The binder covers a patch of helices and connecting loops on a bacterial RsaL-like HTH domain-containing protein. The patch mixes aromatic and aliphatic side chains with polar and acidic ones. The binder is a nanobody, and it reaches this surface through its third hypervariable loop, CDR3.

Target sequence: MGKSMGGKSPKLICRTGQEARELRHKFGLNQVDFWGQIEVTQSGGSRYESGRRMPDQVTLLLHLAYGTERQANMLLAHLRQREE

Starting nanobody: DVQLVESGGGLVQPGGSLRLSCAASGRTISDYSMGWFRQAPGKEREFVVAIKPSGTTTDAVSLEGRFTISRDNAKNTVYLQINSLRPEDTAVYYCASTDLVGMLLLRKPQAYDYWGQGTLVTVSS

Folding the sequences together gives this model.
């Protein structure tokens, strides 16, 4: 649990593989390009989109890579403000 | 409300140069990604070049570096310098704006939420 902004982490743009698939389709990106931005293989990304649980680190990277400037900055500030 | 107004289009001869302008209001351009796209008759809208808030740029490799984006923050205006014009550069050129910053995204029209009306560049054959 984060300690910034009233004790909660910023809401991430993709918490599930389904949400990541929807985002990828919104921008018309293939799996190689979309997942490659965060160093995930096409096959790894395909498994996430098909229901494999995404590690928390993947959800953070998607937020930083594909979020707005504001969304990315809020996550960065949250991570930098944590004291424990 | 955000408005983008392109200007500077016209008829030019092959080998010439042209500078397009995109005057913005409702957004401070230094805080947003700005892009240029073009659409030739019968073709899909095509990415040309973009600039991030950081000042970092990206362009379409197929255009061989002939297209350069720049901005004048004091005038809130973005420019497209087009050199060595060819007949295939004939198109309507569009300025666009987004709060997204991913370089892969900036090449996609779907990433941009505000668009200008376009300015026509015709290169005589």
């Amino acid at each position: 649990m984060g300690k910034s902004m009233g004790g909660k982490s910023p809401k991430l743009i993709c918490r599930t593989g389904q949400e990541a698939r929807e985002l990828r389709h919104k921008f018309g990106l293939n799996q190689v390009d979309f997942w490659g931005q965060i160093e995930v293989t096409q096959s790894g990304g395909s498994r996430y989109e098909s229901g494999r649980r995404m590690p928390d680190q993947v959800t953070l990277l998607l937020h930083l890579a594909y979020g707005t400037e504001r969304q990315a900055n809020m996550l960065l500030a949250h991570l930098r403000q944590r004291e424990e | 409300d955000v408005q983008l107004v392109e200007s500077g289009g016209g008829l030019v001869q092959p080998g010439g140069s042209l500078r397009l302008s995109c005057a913005a209001s409702g957004r401070t351009i230094s805080d947003y990604s700005m892009g240029w796209f073009r659409q030739a008759p019968g073709k899909e809208r095509e990415f040309v070049v973009a600039i991030k808030p950081s000042g970092t740029t990206t362009d379409a490799v197929s255009l061989e570096g002939r297209f350069t984006i720049s901005r004048d923050n004091a005038k809130n205006t973005v420019y497209l310098q087009i050199n060595s014009l060819r007949p295939e550069d004939t198109a309507v050129y569009y300025c666009a704006s987004t709060d997204l910053v991913g370089m892969l995204l900036l090449r996609k029209p779907q990433a941009y939420d505000y668009w200008g009306q376009g300015t026509l560049v015709t290169v005589s054959s």

Residues are numbered sequentially along each chain, without an antibody numbering scheme. All structures and binding changes here come from computer modelling of the interface, and none is measured.

At the start, binder L100, L105, Q110 and A111 gather around target F27, with L100 also touching target T68 and L105 touching target Y66. Binder L104 lies against target L29, D33 and Q37, and binder K108 against L29. Binder D99 and V101 meet the target at T68 and E69. This design is the first lead, and each trial is made from and compared with the current lead.

## Trial 1: positions 99 and 100

D99A and L100K together have a strongly negative predicted effect. In the lead, binder D99 rests on target T68 and forms a backbone hydrogen bond with E69, while binder L100 lies against F27 and T68. The variant has no reliable pose, so its contacts are unknown. Placing a charge beside the F27 ring is one plausible cost.

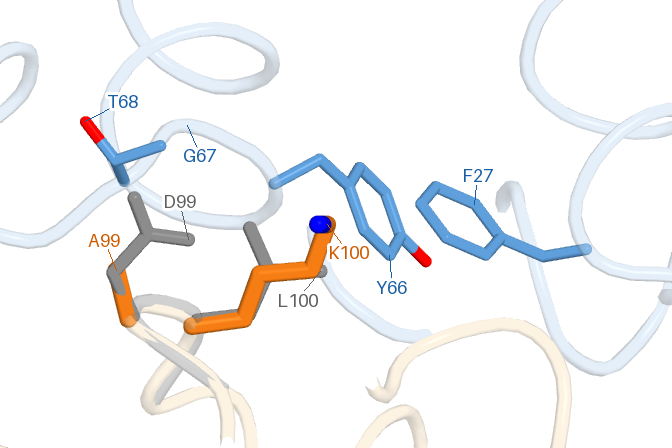
L100K and D99A laid onto the earlier pose near target F27, Y66, G67 and T68, with old side chains gray, new ones orange and target residues blue. These views use one predicted model apiece and draw its polar contacts as dashes; some don't hold up in repeat predictions, and the text doesn't count them.

## Trial 2: positions 105 and 108

With L105I and K108P, the predicted effect is again strongly negative. The mutations replace the binder's contacts with target F27 and Y66 (from L105) and L29 (from K108), and the model cannot place the variant with confidence. Isoleucine branches close to the backbone and proline restricts it, so either might distort CDR3.

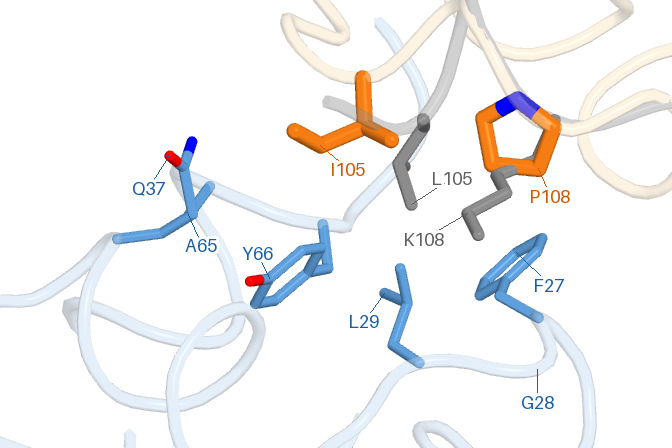
L105I and K108P laid onto the earlier pose near target F27, L29 and Y66.

## Trial 3: positions 99 and 104

The predicted effect of D99N with L104A is negative. No dependable pose emerges. Asparagine keeps the shape of binder D99, whereas alanine removes most of the side chain that covers target L29, D33 and Q37, which makes L104A the likelier cause.

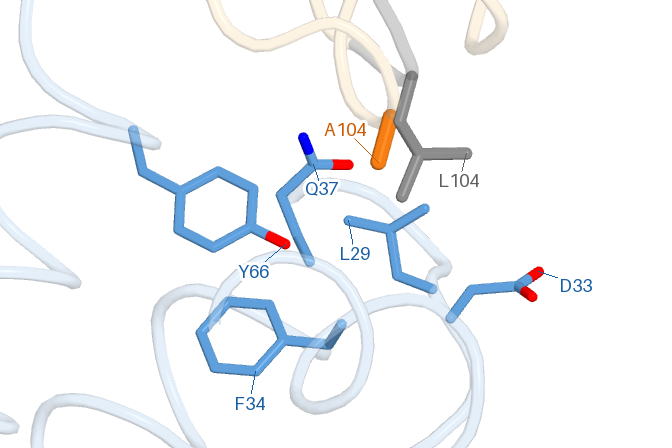
L104A near target L29, D33 and Q37.

## Trial 4: positions 100 and 101

L100Y and V101S give a large positive predicted effect. Binder Y100 keeps leucine's contacts with target F27 and T68 and extends to Y66 and G67. Binder S101 forms a hydrogen bond to target E69, which valine only leans on.

Both changes make chemical sense: a broad ring can cover aromatic side chains and exposed backbone, and a hydroxyl suits a carboxylate better than methyl groups do. Their shares of the gain cannot be separated. Both are carried forward in the new lead.

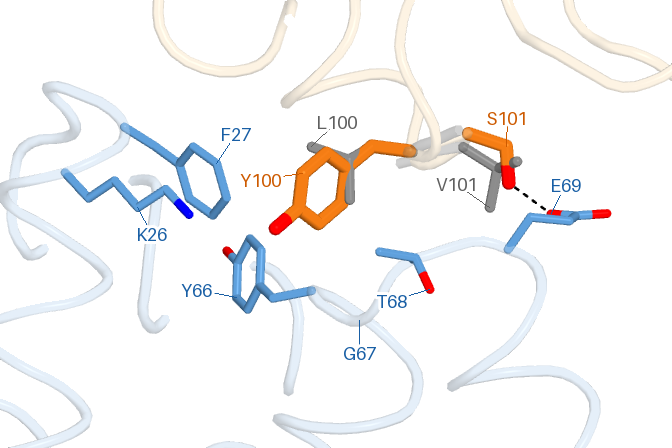
L100Y and V101S with target F27, Y66, G67, T68 and E69.

## Trial 5: positions 105 and 111

For L105Y with A111L, the predicted effect is strongly negative. Binder L105 and A111 both sit against target F27 in the lead, and the variant's placement is uncertain. Enlarging both at once may overfill the space around that ring.

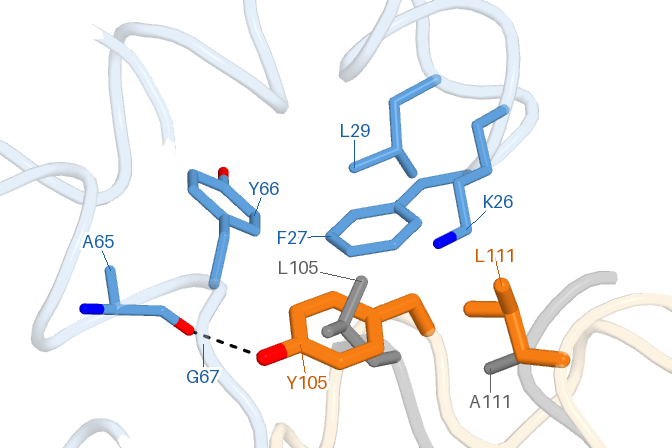
L105Y and A111L near target F27, L29 and Y66.

## Trial 6: positions 101 and 111

S101W and A111V produce a large negative predicted effect. Again there is no trustworthy pose to read. Tryptophan replaces the small hydroxyl group that bonds to target E69 with a bulky ring system, and valine adds branching where binder A111 meets F27. Crowding is possible at either site.

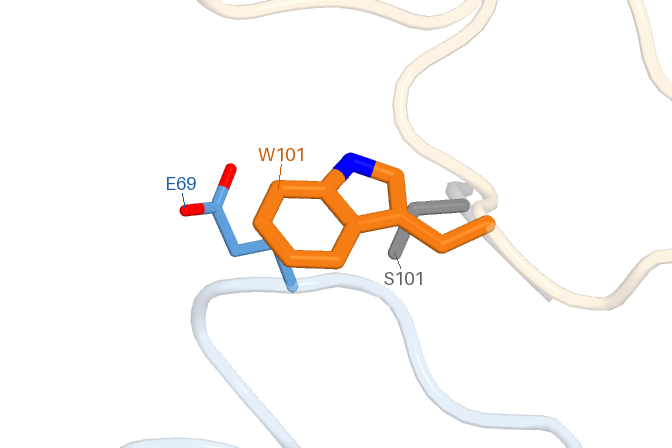
S101W beside target E69.

## Trial 7: positions 101 and 105

Pairing S101R with L105M has a negative predicted effect. Arginine might seem a natural partner for target E69, but binder R101 only rests against it, and serine's hydrogen bond disappears. Binder M105 still touches target F27 and Y66. Binder D99 gains contact with E69 and a hydrogen bond to the backbone of target R70, yet these additions do not make up the difference.

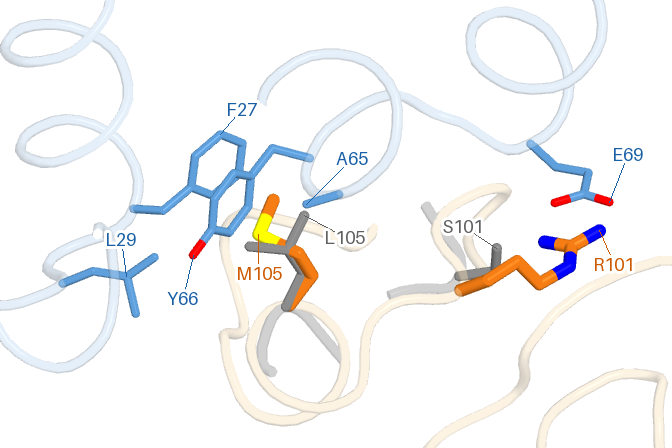
L105M and S101R with target F27, Y66 and E69.

## Trial 8: positions 100 and 101

The predicted effect is strongly negative for Y100Q with S101H. Binder Q100 only grazes target F27, Y66, G67 and T68, which the tyrosine covers well. Binder H101 touches E69 without hydrogen bonding to it. A narrow, polar side chain appears to be a poor substitute for the ring, although the lost bond may matter too.

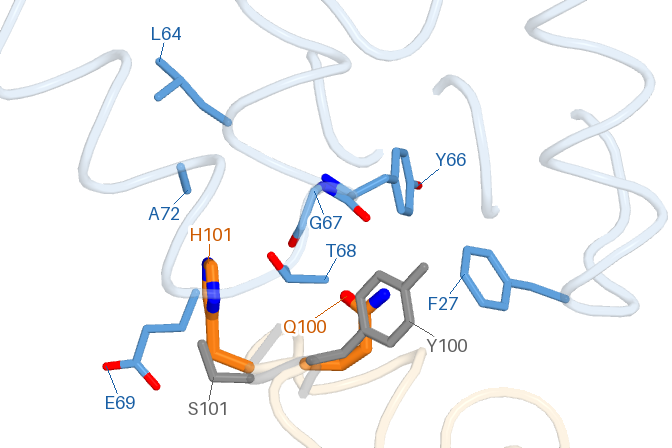
Y100Q and S101H with target F27, Y66, G67, T68 and E69.

## Trial 9: positions 100 and 104

Y100F combined with L104F has a large negative predicted effect. Both phenylalanines keep their predecessors' partners: target F27, Y66, G67 and T68 for position 100, and L29, D33 and Q37 for position 104. Farther along the loop, binder K108 loses a hydrogen bond that the lead makes to the backbone of target G28. This suggests a shift in how CDR3 sits, though it may not explain the whole drop.

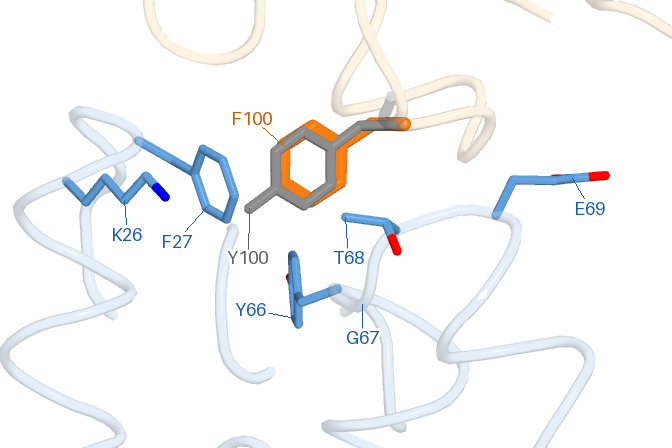
Y100F with target F27, Y66, G67 and T68.

## Trial 10: positions 99 and 105

When D99N is joined by L105I, the predicted effect is negative. Binder N99 retains the contact with target T68 and the backbone bond to E69, and binder I105 still meets F27 and Y66. The contacts offer no explanation, though isoleucine's different branching may fit those rings less well.

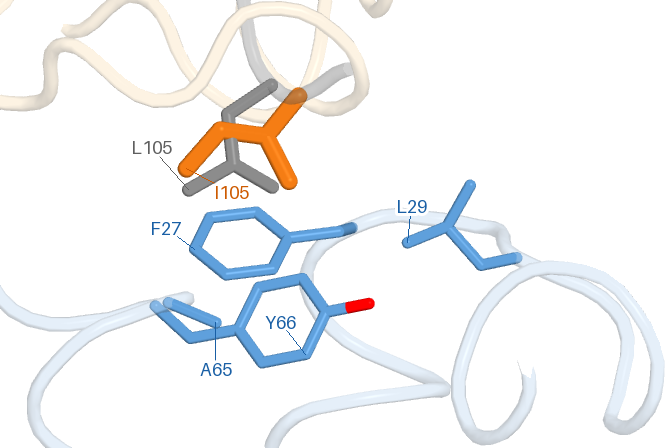
L105I near target F27 and Y66.

## Trial 11: positions 101 and 105

S101I and L105P bring a strongly negative predicted effect. Binder I101 offers target E69 a nonpolar contact in place of a hydrogen bond. Binder P105 stays against F27 and Y66, but the bond from binder K108 to the target G28 backbone is lost. Proline may be bending this stretch of the loop out of position.

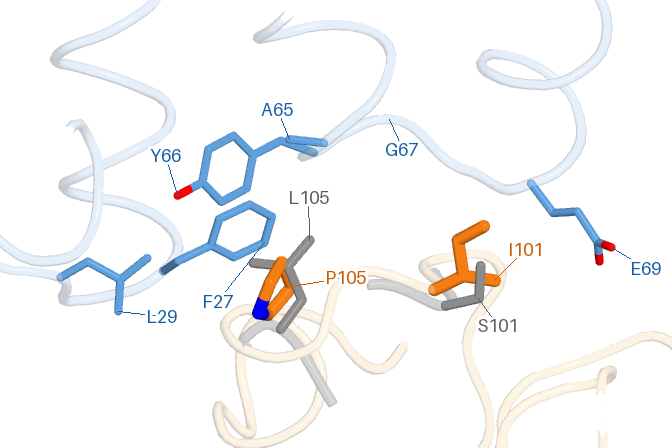
L105P and S101I with target F27, Y66 and E69.

## Trial 12: positions 100 and 111

For Y100L with A111G, the predicted effect is large and negative. Returning to leucine at binder position 100 keeps target F27 and T68 but gives up Y66 and G67. Binder G111, lacking alanine's methyl group, scarcely reaches F27, and binder K108 again loses its bond to G28. Thinner coverage of the aromatic patch probably contributes.

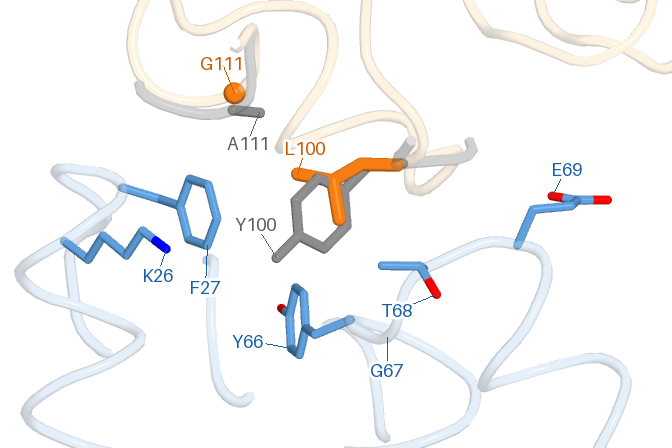
Y100L and A111G with target F27, Y66, G67 and T68.

## Trial 13: positions 29 and 101

I29V and S101P have a negative predicted effect. Binder position 29 lies in CDR1 and makes no lasting contact with the target as either residue. Binder P101 touches target T68 and E69, but it has neither a hydroxyl nor a backbone NH to donate a hydrogen bond. That loss is the more direct explanation, though an indirect effect from CDR1 remains possible.

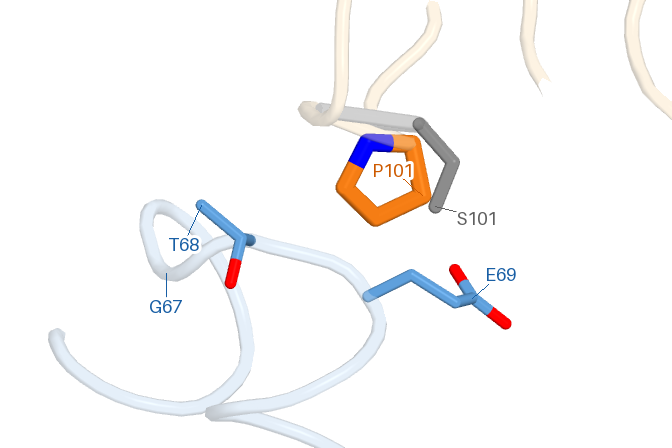
S101P with target T68 and E69.

## Trial 14: positions 99 and 100

The predicted effect of D99L with Y100F is strongly negative. Binder L99 keeps the T68 contact and the backbone bond to target E69, and binder F100 covers the same residues as tyrosine, so the contacts do not account for the drop. Y100F also appears in the large loss of trial 9. Its missing hydroxyl may matter, but no hydrogen bond to the target is identified for that group.

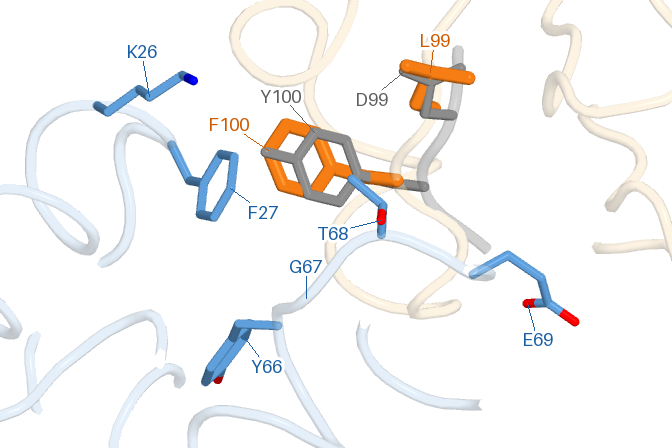
Y100F and D99L with target F27, Y66, T68 and E69.

## Trial 15: positions 99 and 104

With D99H and L104Y comes a large negative predicted effect. Binder H99 preserves aspartate's contacts with target T68 and E69. Binder Y104 stays on D33 and Q37 but leaves L29. Taken with L104F in trial 9, this hints that an aromatic ring fits position 104 poorly, although neither mutation is tested alone.

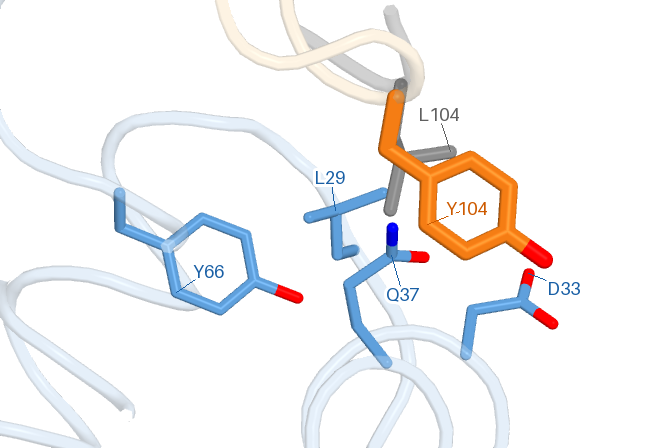
L104Y near target L29, D33 and Q37.

## Trial 16: positions 99 and 104

D99N with L104I has an essentially neutral predicted effect. Binder N99 keeps its contacts with target T68 and E69, while binder I104 holds L29, D33 and Q37 and also reaches Y66. The lead stays as it is.

Unless the mutations offset each other, both are tolerated. That points toward L104A and L105I as the costlier partners of D99N in trials 3 and 10.

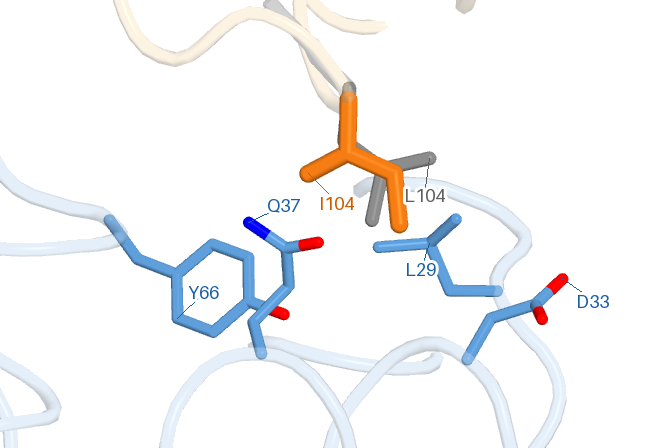
L104I with target L29, D33, Q37 and Y66.

## Trial 17: positions 101 and 102

For S101G with G102N, the predicted effect is positive. Binder G101 keeps a hydrogen bond to target E69, now through its backbone. Position 102, which has no stable target contact as glycine, gains hydrogen bonds to target Q37 and the A65 backbone and rests against Y66. An amide can both donate and accept, which suits this polar site, and glycine's flexibility next door may help it settle.

Binder D99 also gains a bond to the target R70 backbone, while binder L104 leaves L29 and binder Q110 leaves F27. The gain belongs to the pair, and both mutations enter the new lead.

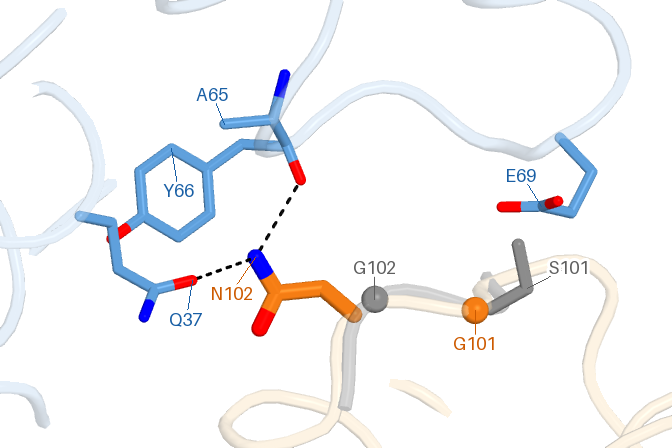
G102N and S101G with target Q37, A65, Y66 and E69.

## Trial 18: positions 102 and 105

N102I and L105E together give a strongly negative predicted effect. The model finds no convincing pose. Isoleucine cannot reproduce asparagine's side-chain hydrogen bonding near target Q37 and A65, and glutamate puts a charge where binder L105 meets F27 and Y66. Each looks like a chemical mismatch.

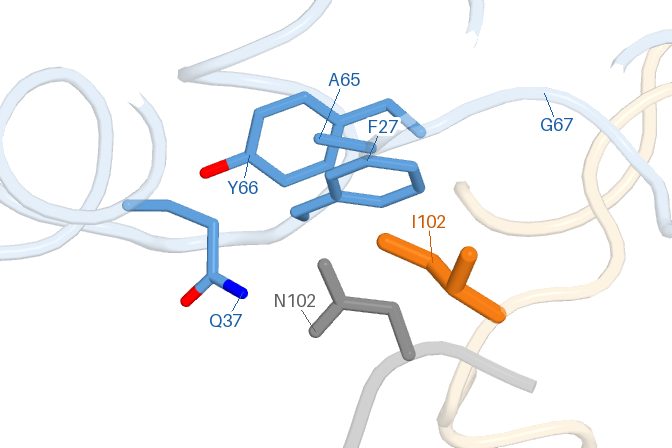
N102I near target Q37, A65 and Y66.

## Trial 19: positions 99 and 101

The predicted effect of D99L with G101S is negative. Binder S101 still hydrogen bonds to target E69. Binder L99 keeps T68 and the backbone bond to E69, but loses aspartate's packing against E69 and its bond to the R70 backbone. Leucine has no polar group for such a bond, which may explain the decline, though restoring serine could also contribute.

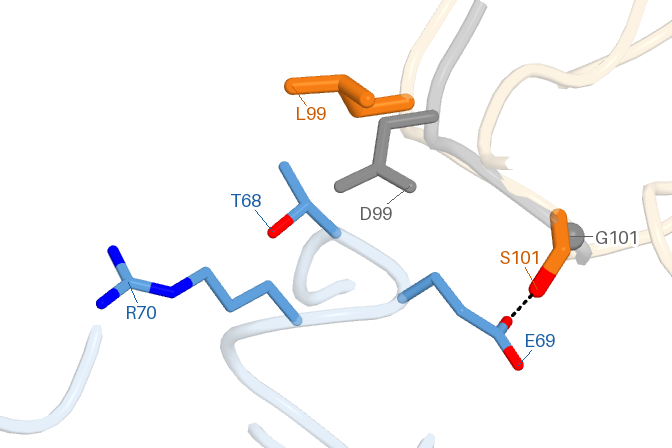
D99L and G101S with target T68, E69 and R70.

## The final design and what the target wants

The best design overall is the lead from trial 17, which differs from the start by L100Y, V101G and G102N. Its interface is modelled with confidence, and its predicted binding is far better than that of the starting nanobody.

Final nanobody: DVQLVESGGGLVQPGGSLRLSCAASGRTISDYSMGWFRQAPGKEREFVVAIKPSGTTTDAVSLEGRFTISRDNAKNTVYLQINSLRPEDTAVYYCASTDYGNMLLLRKPQAYDYWGQGTLVTVSS

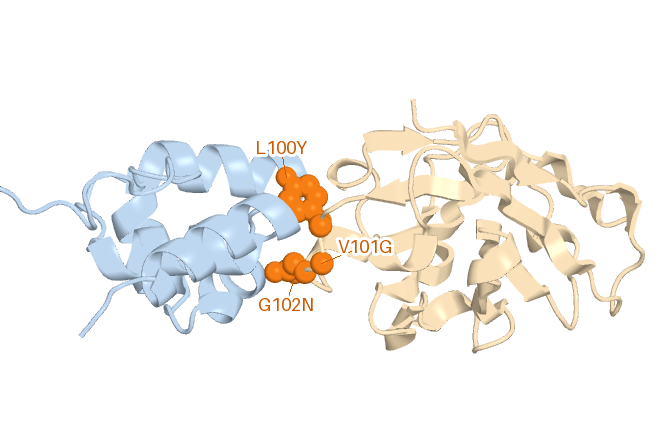
The whole final complex, with the target pale blue, the binder pale orange and the side chains that differ from the start as orange spheres.

The predictions favor a CDR3 that fits closely around target F27 and Y66 and hydrogen bonds to the surrounding surface. Since every trial pairs mutations, the preferences at single positions are inferences.

At the aromatic patch, the predictions favor tyrosine at binder position 100, which finally covers target F27, G67 and T68. They also favor leucine at 105, against F27 and Y66, and alanine at 111, against F27. Binder position 104 suits a medium aliphatic side chain, leucine or isoleucine, over target D33 and Q37.

Around the edge, they favor aspartate at binder position 99, which bonds to the backbone of target E69 and R70, with asparagine apparently tolerated in an earlier lead. Position 101 does best with a small residue able to bond to E69: serine, or glycine when paired with N102. Asparagine at 102 links target Q37, A65 and Y66, and lysine at 108 holds the G28 backbone while resting on L29.

The predictions argue against charges beside target F27, bulky residues at binder position 101, rings or truncation at 104, a change of size at 111, and proline at 101, 105 or 108. Even conservative swaps such as Y100F and L105I appear only in variants predicted to bind less well, so keeping the same contacts is no guarantee of keeping the fit.